An antibody that covers this site on the bacterial ribonuclease VapC has to satisfy two kinds of chemistry at once. The helices carry tryptophans and aliphatic side chains that prefer to be shielded from water, yet these lie among acidic residues and arginines, which need polar partners if they are buried.

Target sequence: MSFLLDTNVVSEWVRPRPDAGVVAWLAEADEDRVFISVVTLAELRYGIERLAAGQRRRRLDEWLRQELPLRFEGRVLSIDAEVADAWGRLTALREISGRPIGAADAFIAATAEAHNLTLVTRNVSDFDRTVRALVNPWTT

Starting antibody Fv: VH: QVQLVQSGAEVKKPGASVKVSCKASGYDFFIYIMHWVRQAPGQGLEWMGYIITVASLTKYNEKFKGKATMTSDTSASTAYMELSSLRSDDTAVYYCARSGFLNYSLDYWGQGTTVTVSS VL: DIVMTQSPSTLSASVGDRVTITCKASQSIRKLLAWYQQKPGKAPKLLISDTTRLQSGVPSRFSGSGSGTEFTLTISSLQPDDFATYFCQQGKRQRLTFGQGTKLEIK

This is the structural model for those sequences.
Amino acid sequence: MSFLLDTNVVSEWVRPRPDAGVVAWLAEADEDRVFISVVTLAELRYGIERLAAGQRRRRLDEWLRQELPLRFEGRVLSIDAEVADAWGRLTALREISGRPIGAADAFIAATAEAHNLTLVTRNVSDFDRTVRALVNPWTT
Amino acid sequence: QVQLVQSGAEVKKPGASVKVSCKASGYDFFIYIMHWVRQAPGQGLEWMGYIITVASLTKYNEKFKGKATMTSDTSASTAYMELSSLRSDDTAVYYCARSGFLNYSLDYWGQGTTVTVSS
Amino acid sequence: DIVMTQSPSTLSASVGDRVTITCKASQSIRKLLAWYQQKPGKAPKLLISDTTRLQSGVPSRFSGSGSGTEFTLTISSLQPDDFATYFCQQGKRQRLTFGQGTKLEIK
Repeated sequence: MSFLLDTNVVSEWVRPRPDAGVVAWLAEADEDRVFISVVTLAELRYGIERLAAGQRRRRLDEWLRQELPLRFEGRVLSIDAEVADAWGRLTALREISGRPIGAADAFIAATAEAHNLTLVTRNVSDFDRTVRALVNPWTT
Repeated sequence: QVQLVQSGAEVKKPGASVKVSCKASGYDFFIYIMHWVRQAPGQGLEWMGYIITVASLTKYNEKFKGKATMTSDTSASTAYMELSSLRSDDTAVYYCARSGFLNYSLDYWGQGTTVTVSS
Repeated sequence: DIVMTQSPSTLSASVGDRVTITCKASQSIRKLLAWYQQKPGKAPKLLISDTTRLQSGVPSRFSGSGSGTEFTLTISSLQPDDFATYFCQQGKRQRLTFGQGTKLEIK
């Protein structure tokens, strides 16, 4: 079974007090079966650029440029034509049913669907009836 | 400054137990992994296992399951490793060492605790 | 488990020499490799993480290279202080494994 990490799972690694369930899930997972989207890289960069200048921002910049890509080398999924097609389908279906989804979340969902991955996220309600498989590793 | 200070040397008889402590300072003990590494006399380094303190989660090298028990006391920023049913081939230096969650490089090490098992 | 194999087991060299130690992994570890220096009676010291990243306070004569399954530690100009045993360690799997060590002896 292979997994796609939502951005909130990845950002939990750099929180001062990460959730015990997330830490446990990541420790037990088969690393070769765990993926992230290029959209996650974009969201992390956006979050870092919004931080005030200082040591924390520089440390997170280094983390995003060096550590994370090395850990996930070969397991960062791009937005290709198949992902783009899935994005259009699921976004339209959500709008038709009165449950609109944000563009970034839609790309993450589309990536999970196009690659047949289980989406790992805190926000299972945001993806309800959108992807085939979800896991919420948080204990709280 | 990050420091890992281990308990002192121990001399034990076969069949006894020993509990080695590793007190951490200079960083947030909660968000790092504490590993234990063994080095028998004249030998290389052998990873024994780790504890993730925030999750109270342990993982053991299969060789040491049933032999080693790893625990922590977060309020004291201290990790522990207990060895049971000691045998002469448990004679070694035992190190604690930390890593982050993404990078399993062991960037800070304790000074080591020599455990000698002899009749 | 990912088996790490170092070569040579023992290396004799003179002050000023360029020294190269190699480490092979039984499967790709990408660039997730660390190098340690251990002097007699002392704890190991992390020299390099992620194949090439020098730790703070490590002299620039130490460098690392490689990717996938083959890695090298290079000391560009050997100093008397570099007499030690060197270990590689894979960081791809949570079950850490070390190379068997390379003892560097100064002639």

Antibody residues are marked HC (heavy chain) or LC (light chain) and numbered sequentially along each chain; unmarked residues belong to the target. Every structure here is modelled, and every verdict on binding is a prediction from those models, not a measurement. Each design is built on, and compared with, the best so far, called the current lead.

What happens when HC Leu102Ile is combined with LC Arg53Lys?

Result: The pair is expected to hurt. In the starting design, HC Leu102 in CDR-H3 rests against Trp13 and Trp63 while its backbone hydrogen-bonds to Arg71, and LC Arg53 in CDR-L2 hydrogen-bonds to Gln66. Both substitutions keep the chemical class but change the shape. The variant cannot be placed reliably on the target, so its new contacts are unknown.

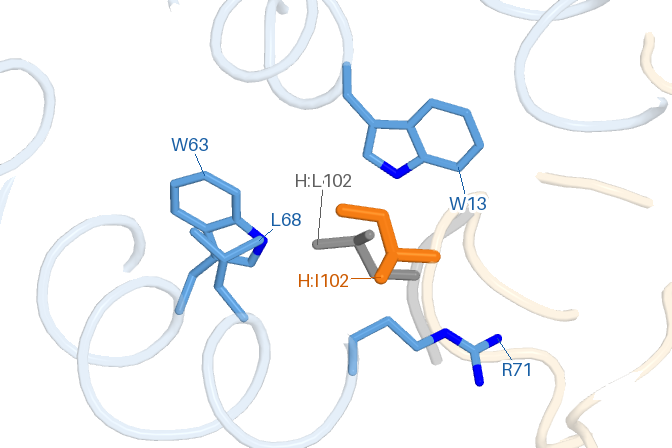
HC Leu102Ile, with the old side chain gray, the new one orange, and target Trp13, Trp63, Leu68 and Arg71 blue. These views use one predicted model apiece and draw its polar contacts as dashes; the description keeps to bonds found in a majority of the models.

How does the antibody fare with HC Asp28Thr and LC Lys92Arg?

Result: This design is predicted to be very helpful and becomes the current lead, carrying both substitutions forward. In CDR-L3, LC Arg92 keeps the lysine's salt bridge to Asp32 and adds a hydrogen bond from its backbone to Arg71. In CDR-H1, HC Asp28 only grazes Pro16, and threonine has no lasting contact. Elsewhere, HC Phe30 gains Pro18 and LC Leu32 loses Arg71. Arginine's broad charged tip may suit the acidic loop, though this design cannot divide the credit.

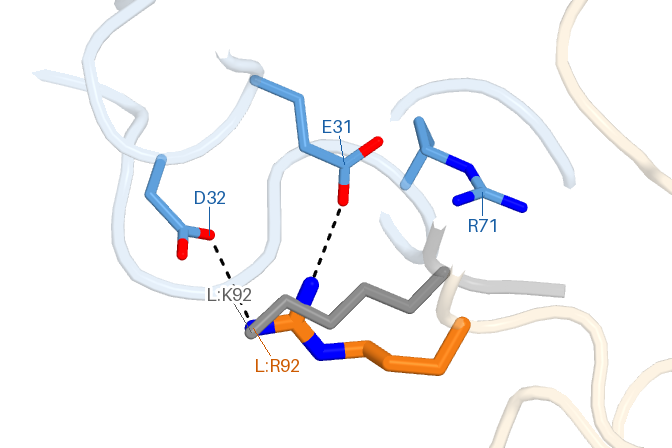
LC Lys92Arg beside target Glu31, Asp32 and Arg71.

What do HC Ala55Gly and HC Leu57Asp do in CDR-H2?

Result: They are expected to hurt badly, and the current lead stays. There, HC Ala55 touches Ala20, and HC Leu57 lies against Ala24 and Glu28. The variant has no dependable bound model. Plausibly, glycine gives up a small nonpolar contact while aspartate brings negative charge near Glu28.

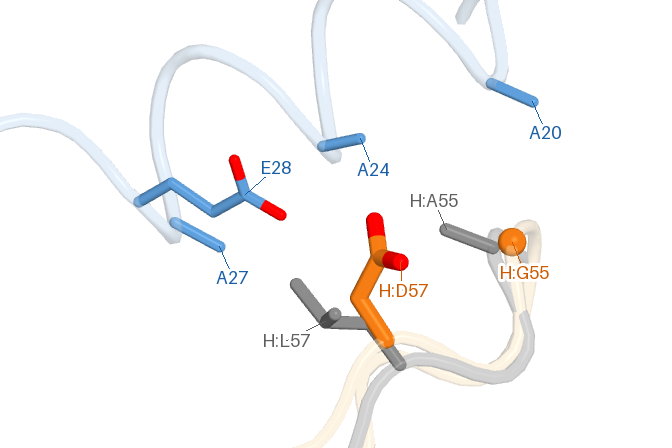
HC Leu57Asp and HC Ala55Gly with target Ala20, Ala24, Ala27 and Glu28.

What about HC Val54Tyr, in the same loop?

Result: The substitution is predicted to be very harmful. Valine sits against Ala20 and Val23. Tyrosine keeps Ala20, leaves Val23, and both touches Pro18 and hydrogen-bonds to its backbone. New contacts appear elsewhere, including HC Phe29 with Arg59, but HC Phe30 trades Arg17 and Pro18 for Val14, and HC Leu57 loses Glu28. The large ring seems to shift the interface at a cost that its hydrogen bond does not repay.

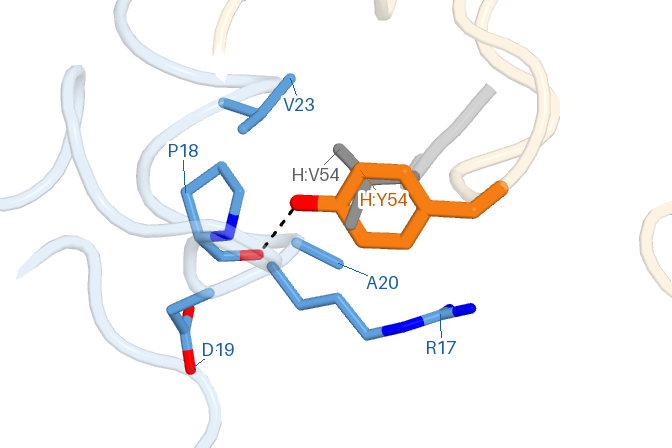
HC Val54Tyr among target Arg17, Pro18, Asp19, Ala20 and Val23.

How does HC Val54Leu perform alongside LC Gly91Tyr?

Result: Together they are expected to hurt a great deal. In the current lead, HC Val54 meets Ala20 and Val23, and the backbone of LC Gly91 in CDR-L3 hydrogen-bonds to Arg71. Both replacements add bulk, so crowding is possible, but the modelled arrangement is too uncertain to show it.

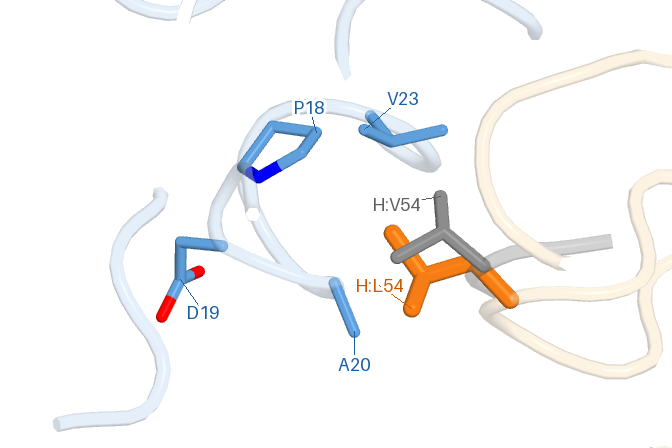
HC Val54Leu near target Pro18, Asp19, Ala20 and Val23.

What follows from HC Leu102Phe with LC Gln94Lys?

Result: The pair is predicted to be harmless but no real improvement, so it is not kept. Leucine in the current lead contacts Trp13, Trp63, Glu67, Leu68 and Arg71. Phenylalanine retains all but Glu67, along with the backbone hydrogen bond to Arg71, suggesting that this patch can accept a ring. In CDR-L3, LC Lys94 leans on Ala27 where glutamine hydrogen-bonds to its backbone. HC Phe30 gains Pro16, while HC Ala55 loses Ala20 and HC Leu57 loses Ala24.

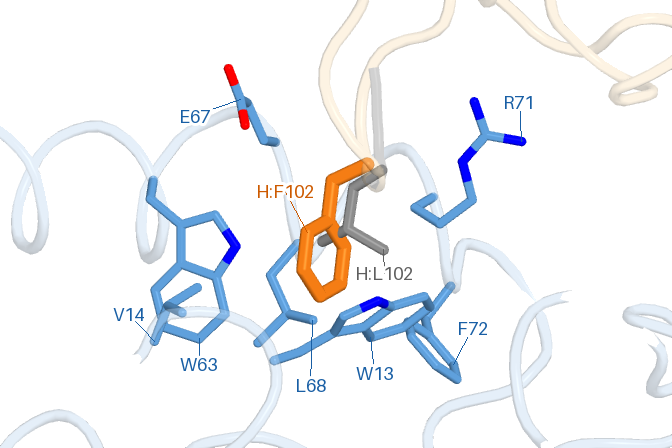
HC Leu102Phe with target Trp13, Trp63, Glu67, Leu68 and Arg71.

What if HC Leu102Ile comes with LC Arg30Tyr?

Result: This combination is predicted to be very harmful. It alters the leucine on the tryptophan patch and removes a CDR-L1 arginine that forms a salt bridge with Glu31 and hydrogen-bonds to the Glu73 backbone. No trustworthy complex emerges. Both designs containing HC Ile102 share that fate, hinting that branching near the backbone fits poorly, but neither tests it alone.

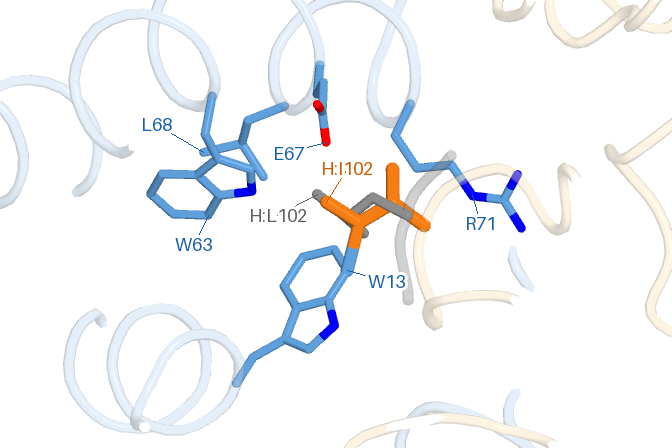
HC Leu102Ile with target Trp13, Trp63, Glu67, Leu68 and Arg71.

What does LC Arg92Ser do by itself?

Result: It is expected to hurt severely. Serine merely brushes Glu31, losing both the Asp32 salt bridge and the backbone hydrogen bond to Arg71. New hydrogen bonds from LC Arg93 to Glu31 and LC Gln94 to Ala29 do not compensate. Because this substitution stands alone, it is good evidence that the position favors a long, positive side chain.

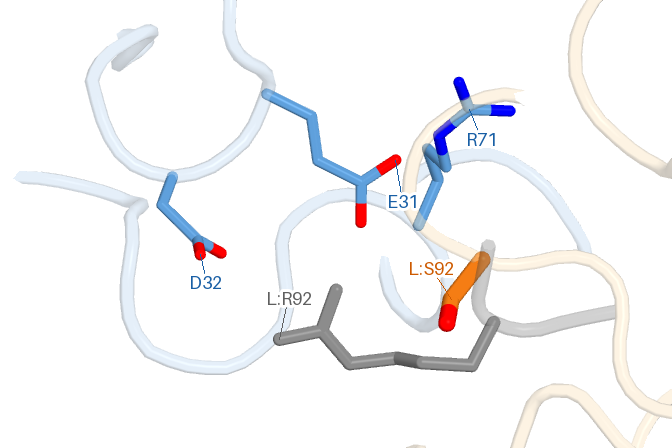
LC Arg92Ser beside target Glu31, Asp32 and Arg71.

How do LC Leu32Trp and LC Arg92Asn compare with the current lead?

Result: They are predicted to be very harmful. LC Leu32 in CDR-L1 rests on Leu70, where tryptophan would need more room, and neutral asparagine cannot reproduce the salt bridge from LC Arg92 to Asp32. Lost charge would agree with the serine result, but that remains an inference, since the variant finds no reliable placement.

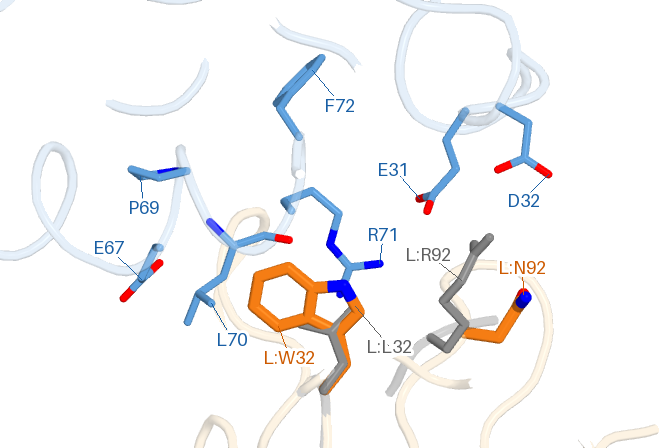
LC Leu32Trp and LC Arg92Asn laid onto the earlier design's pose, with target Glu31, Asp32, Leu70 and Arg71.

What is the effect of HC Tyr104Asp plus LC Gln94Tyr?

Result: The design is expected to hurt greatly. Beforehand, HC Tyr104 in CDR-H3 only skims Arg71, and LC Gln94 hydrogen-bonds to the Ala27 backbone. These modest contacts do not explain so large an effect, and the variant's own contacts cannot be assigned with confidence.

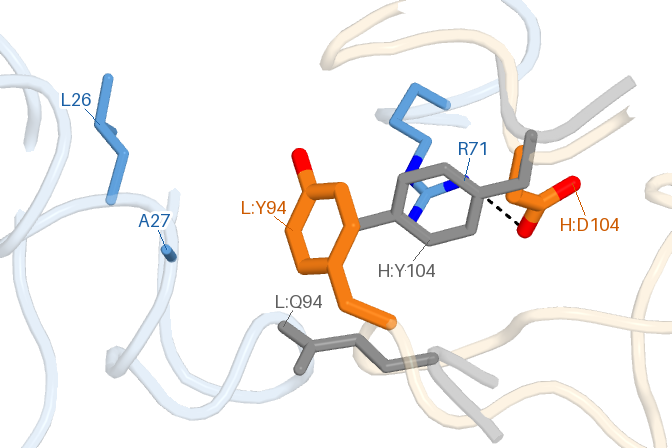
LC Gln94Tyr and HC Tyr104Asp with target Leu26, Ala27 and Arg71.

What happens with LC Gly91Thr alone?

Result: It is expected to help, and it joins the current lead. Threonine makes the same backbone hydrogen bond to Arg71 as glycine. The gains appear at LC Arg30, which now hydrogen-bonds to the backbones of Leu70 and Arg71 and forms a salt bridge with Glu73. Threonine may act indirectly, steadying the light-chain loops without the bulk of the tyrosine tried earlier.

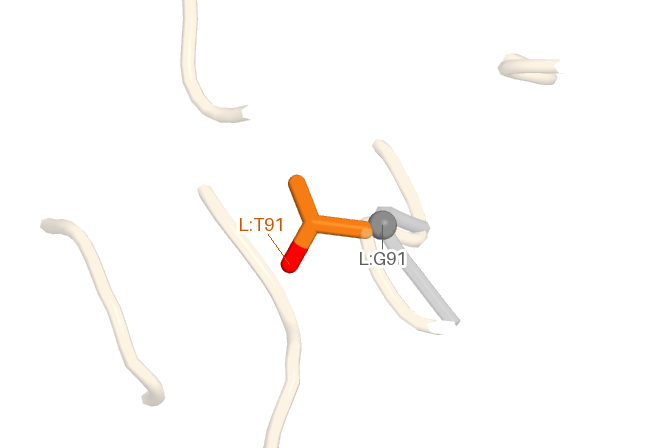
LC Gly91Thr, with no target residue close enough to be drawn.

How does HC Ala55Val affect the design?

Result: The change is predicted to be very harmful. Valine touches Ala20 as alanine does, but neighboring HC Val54 loses its contact with that residue, and new packing between LC Arg53 and Gln66 does not make up for it. The extra methyl groups may hold CDR-H2 away from the helix.

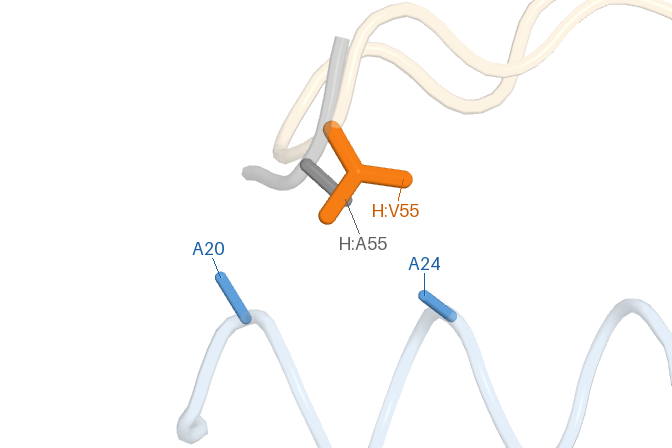
HC Ala55Val facing target Ala20 and Ala24.

What do LC Arg30Lys and LC Lys31Ile do in CDR-L1?

Result: They are expected to hurt considerably. LC Ile31 settles on Leu70, which the old lysine hardly reaches. However, LC Lys30 loses arginine's Glu73 salt bridge and its hydrogen bonds to the Leu70 and Arg71 backbones, and is left touching Glu73 and bonding to its backbone. Arginine can donate hydrogen bonds across a wider span than lysine, which may matter here, although the substitutions are not tested separately.

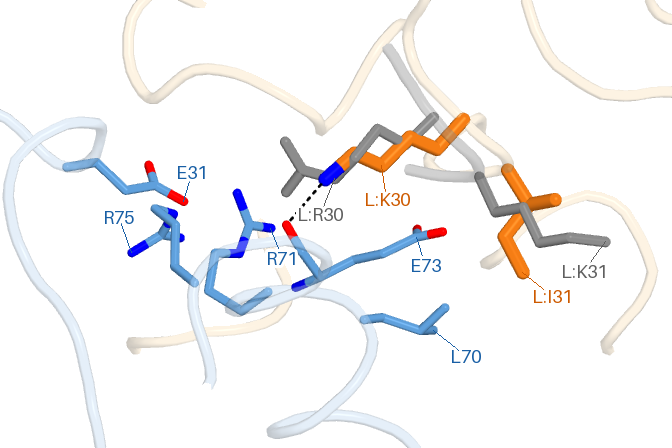
LC Arg30Lys and LC Lys31Ile with target Glu31, Leu70, Arg71, Glu73 and Arg75.

What comes of pairing HC Ile31Asn with LC Gln94Arg?

Result: The pair is predicted to be helpful, and both enter the current lead. In CDR-H1, isoleucine's packing against Pro18 gives way to hydrogen bonds from asparagine to the backbones of Arg15 and Pro16. LC Arg94 keeps the hydrogen bond to the Ala27 backbone and also lies against that residue. HC Tyr104 gains a hydrogen bond to Glu31, and LC Arg53 gains packing with Gln66. A small amide plausibly suits exposed loop backbone, but either substitution could supply the benefit.

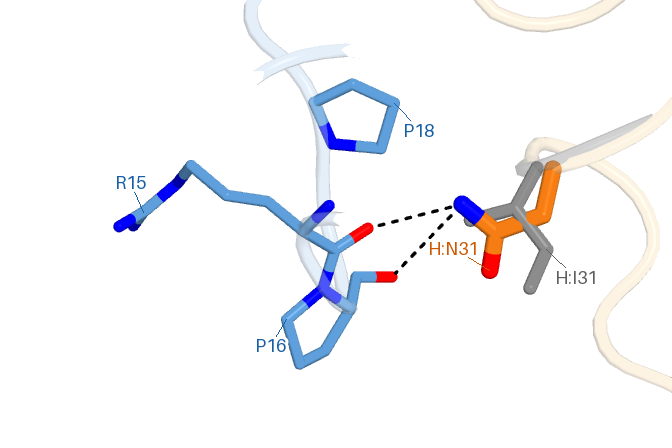
HC Ile31Asn beside target Arg15, Pro16 and Pro18.

How does HC Val54Tyr behave when accompanied by LC Asp50Glu?

Result: This design is expected to hurt and is set aside. Tyrosine again exchanges Val23 for Pro18 while keeping Ala20. In CDR-L2, glutamate rests on Leu70 just as aspartate does. HC Ile52 picks up Val23 and LC Arg53 forms a salt bridge with Glu67, yet these are not enough. The penalty is smaller than for tyrosine alone, but the current lead has also changed, so glutamate cannot be credited.

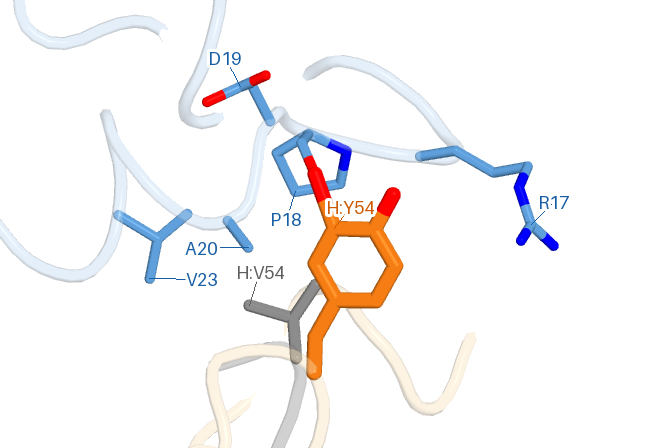
HC Val54Tyr with target Arg17, Pro18, Asp19, Ala20 and Val23.

The best design overall carries HC Asp28Thr, HC Ile31Asn, LC Gly91Thr, LC Lys92Arg and LC Gln94Arg. Together they are expected to help greatly relative to the start, and the interface is modelled with confidence.

Final sequence: VH: QVQLVQSGAEVKKPGASVKVSCKASGYTFFNYIMHWVRQAPGQGLEWMGYIITVASLTKYNEKFKGKATMTSDTSASTAYMELSSLRSDDTAVYYCARSGFLNYSLDYWGQGTTVTVSS VL: DIVMTQSPSTLSASVGDRVTITCKASQSIRKLLAWYQQKPGKAPKLLISDTTRLQSGVPSRFSGSGSGTEFTLTISSLQPDDFATYFCQQTRRRRLTFGQGTKLEIK

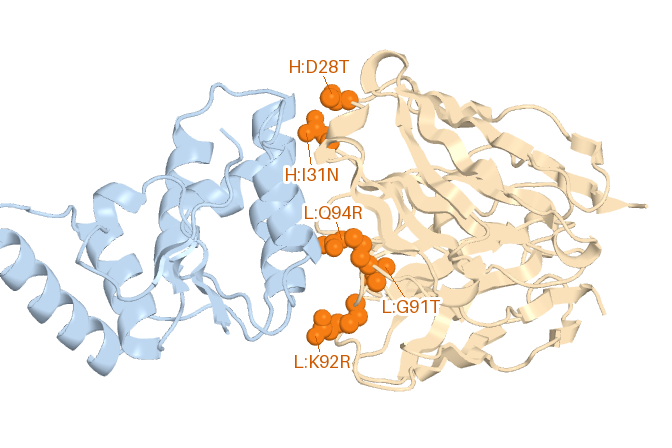
The whole final complex, with the target pale blue, the antibody pale orange, and side chains that differ from the start as orange spheres.

The predictions favor a nonpolar heavy-chain center. HC Phe101 covers Trp13 and Val23, while HC Leu102 meets Trp13 and Trp63, with phenylalanine apparently tolerated in its place. Along the helix from Ala20 to Glu28, they favor compact HC Val54, small HC Ala55 and nonpolar HC Leu57.

Around that center, they favor arginines facing acidic loops: LC Arg92 at Glu31 and Asp32, LC Arg93 at Asp32, and LC Arg30 at Glu73, apparently supported by LC Thr91. HC Asn31 and LC Arg94, favored as a pair, supply hydrogen bonds to the target's backbone.

The clearest things to avoid, by these predictions, are tyrosine at HC 54, valine at HC 55 and a short neutral side chain at LC 92. Paired substitutions give less certain warnings against isoleucine at HC 102, aspartate at HC 57 or HC 104, large rings at LC 32, LC 91 or LC 94, and replacing LC Arg30, even with lysine.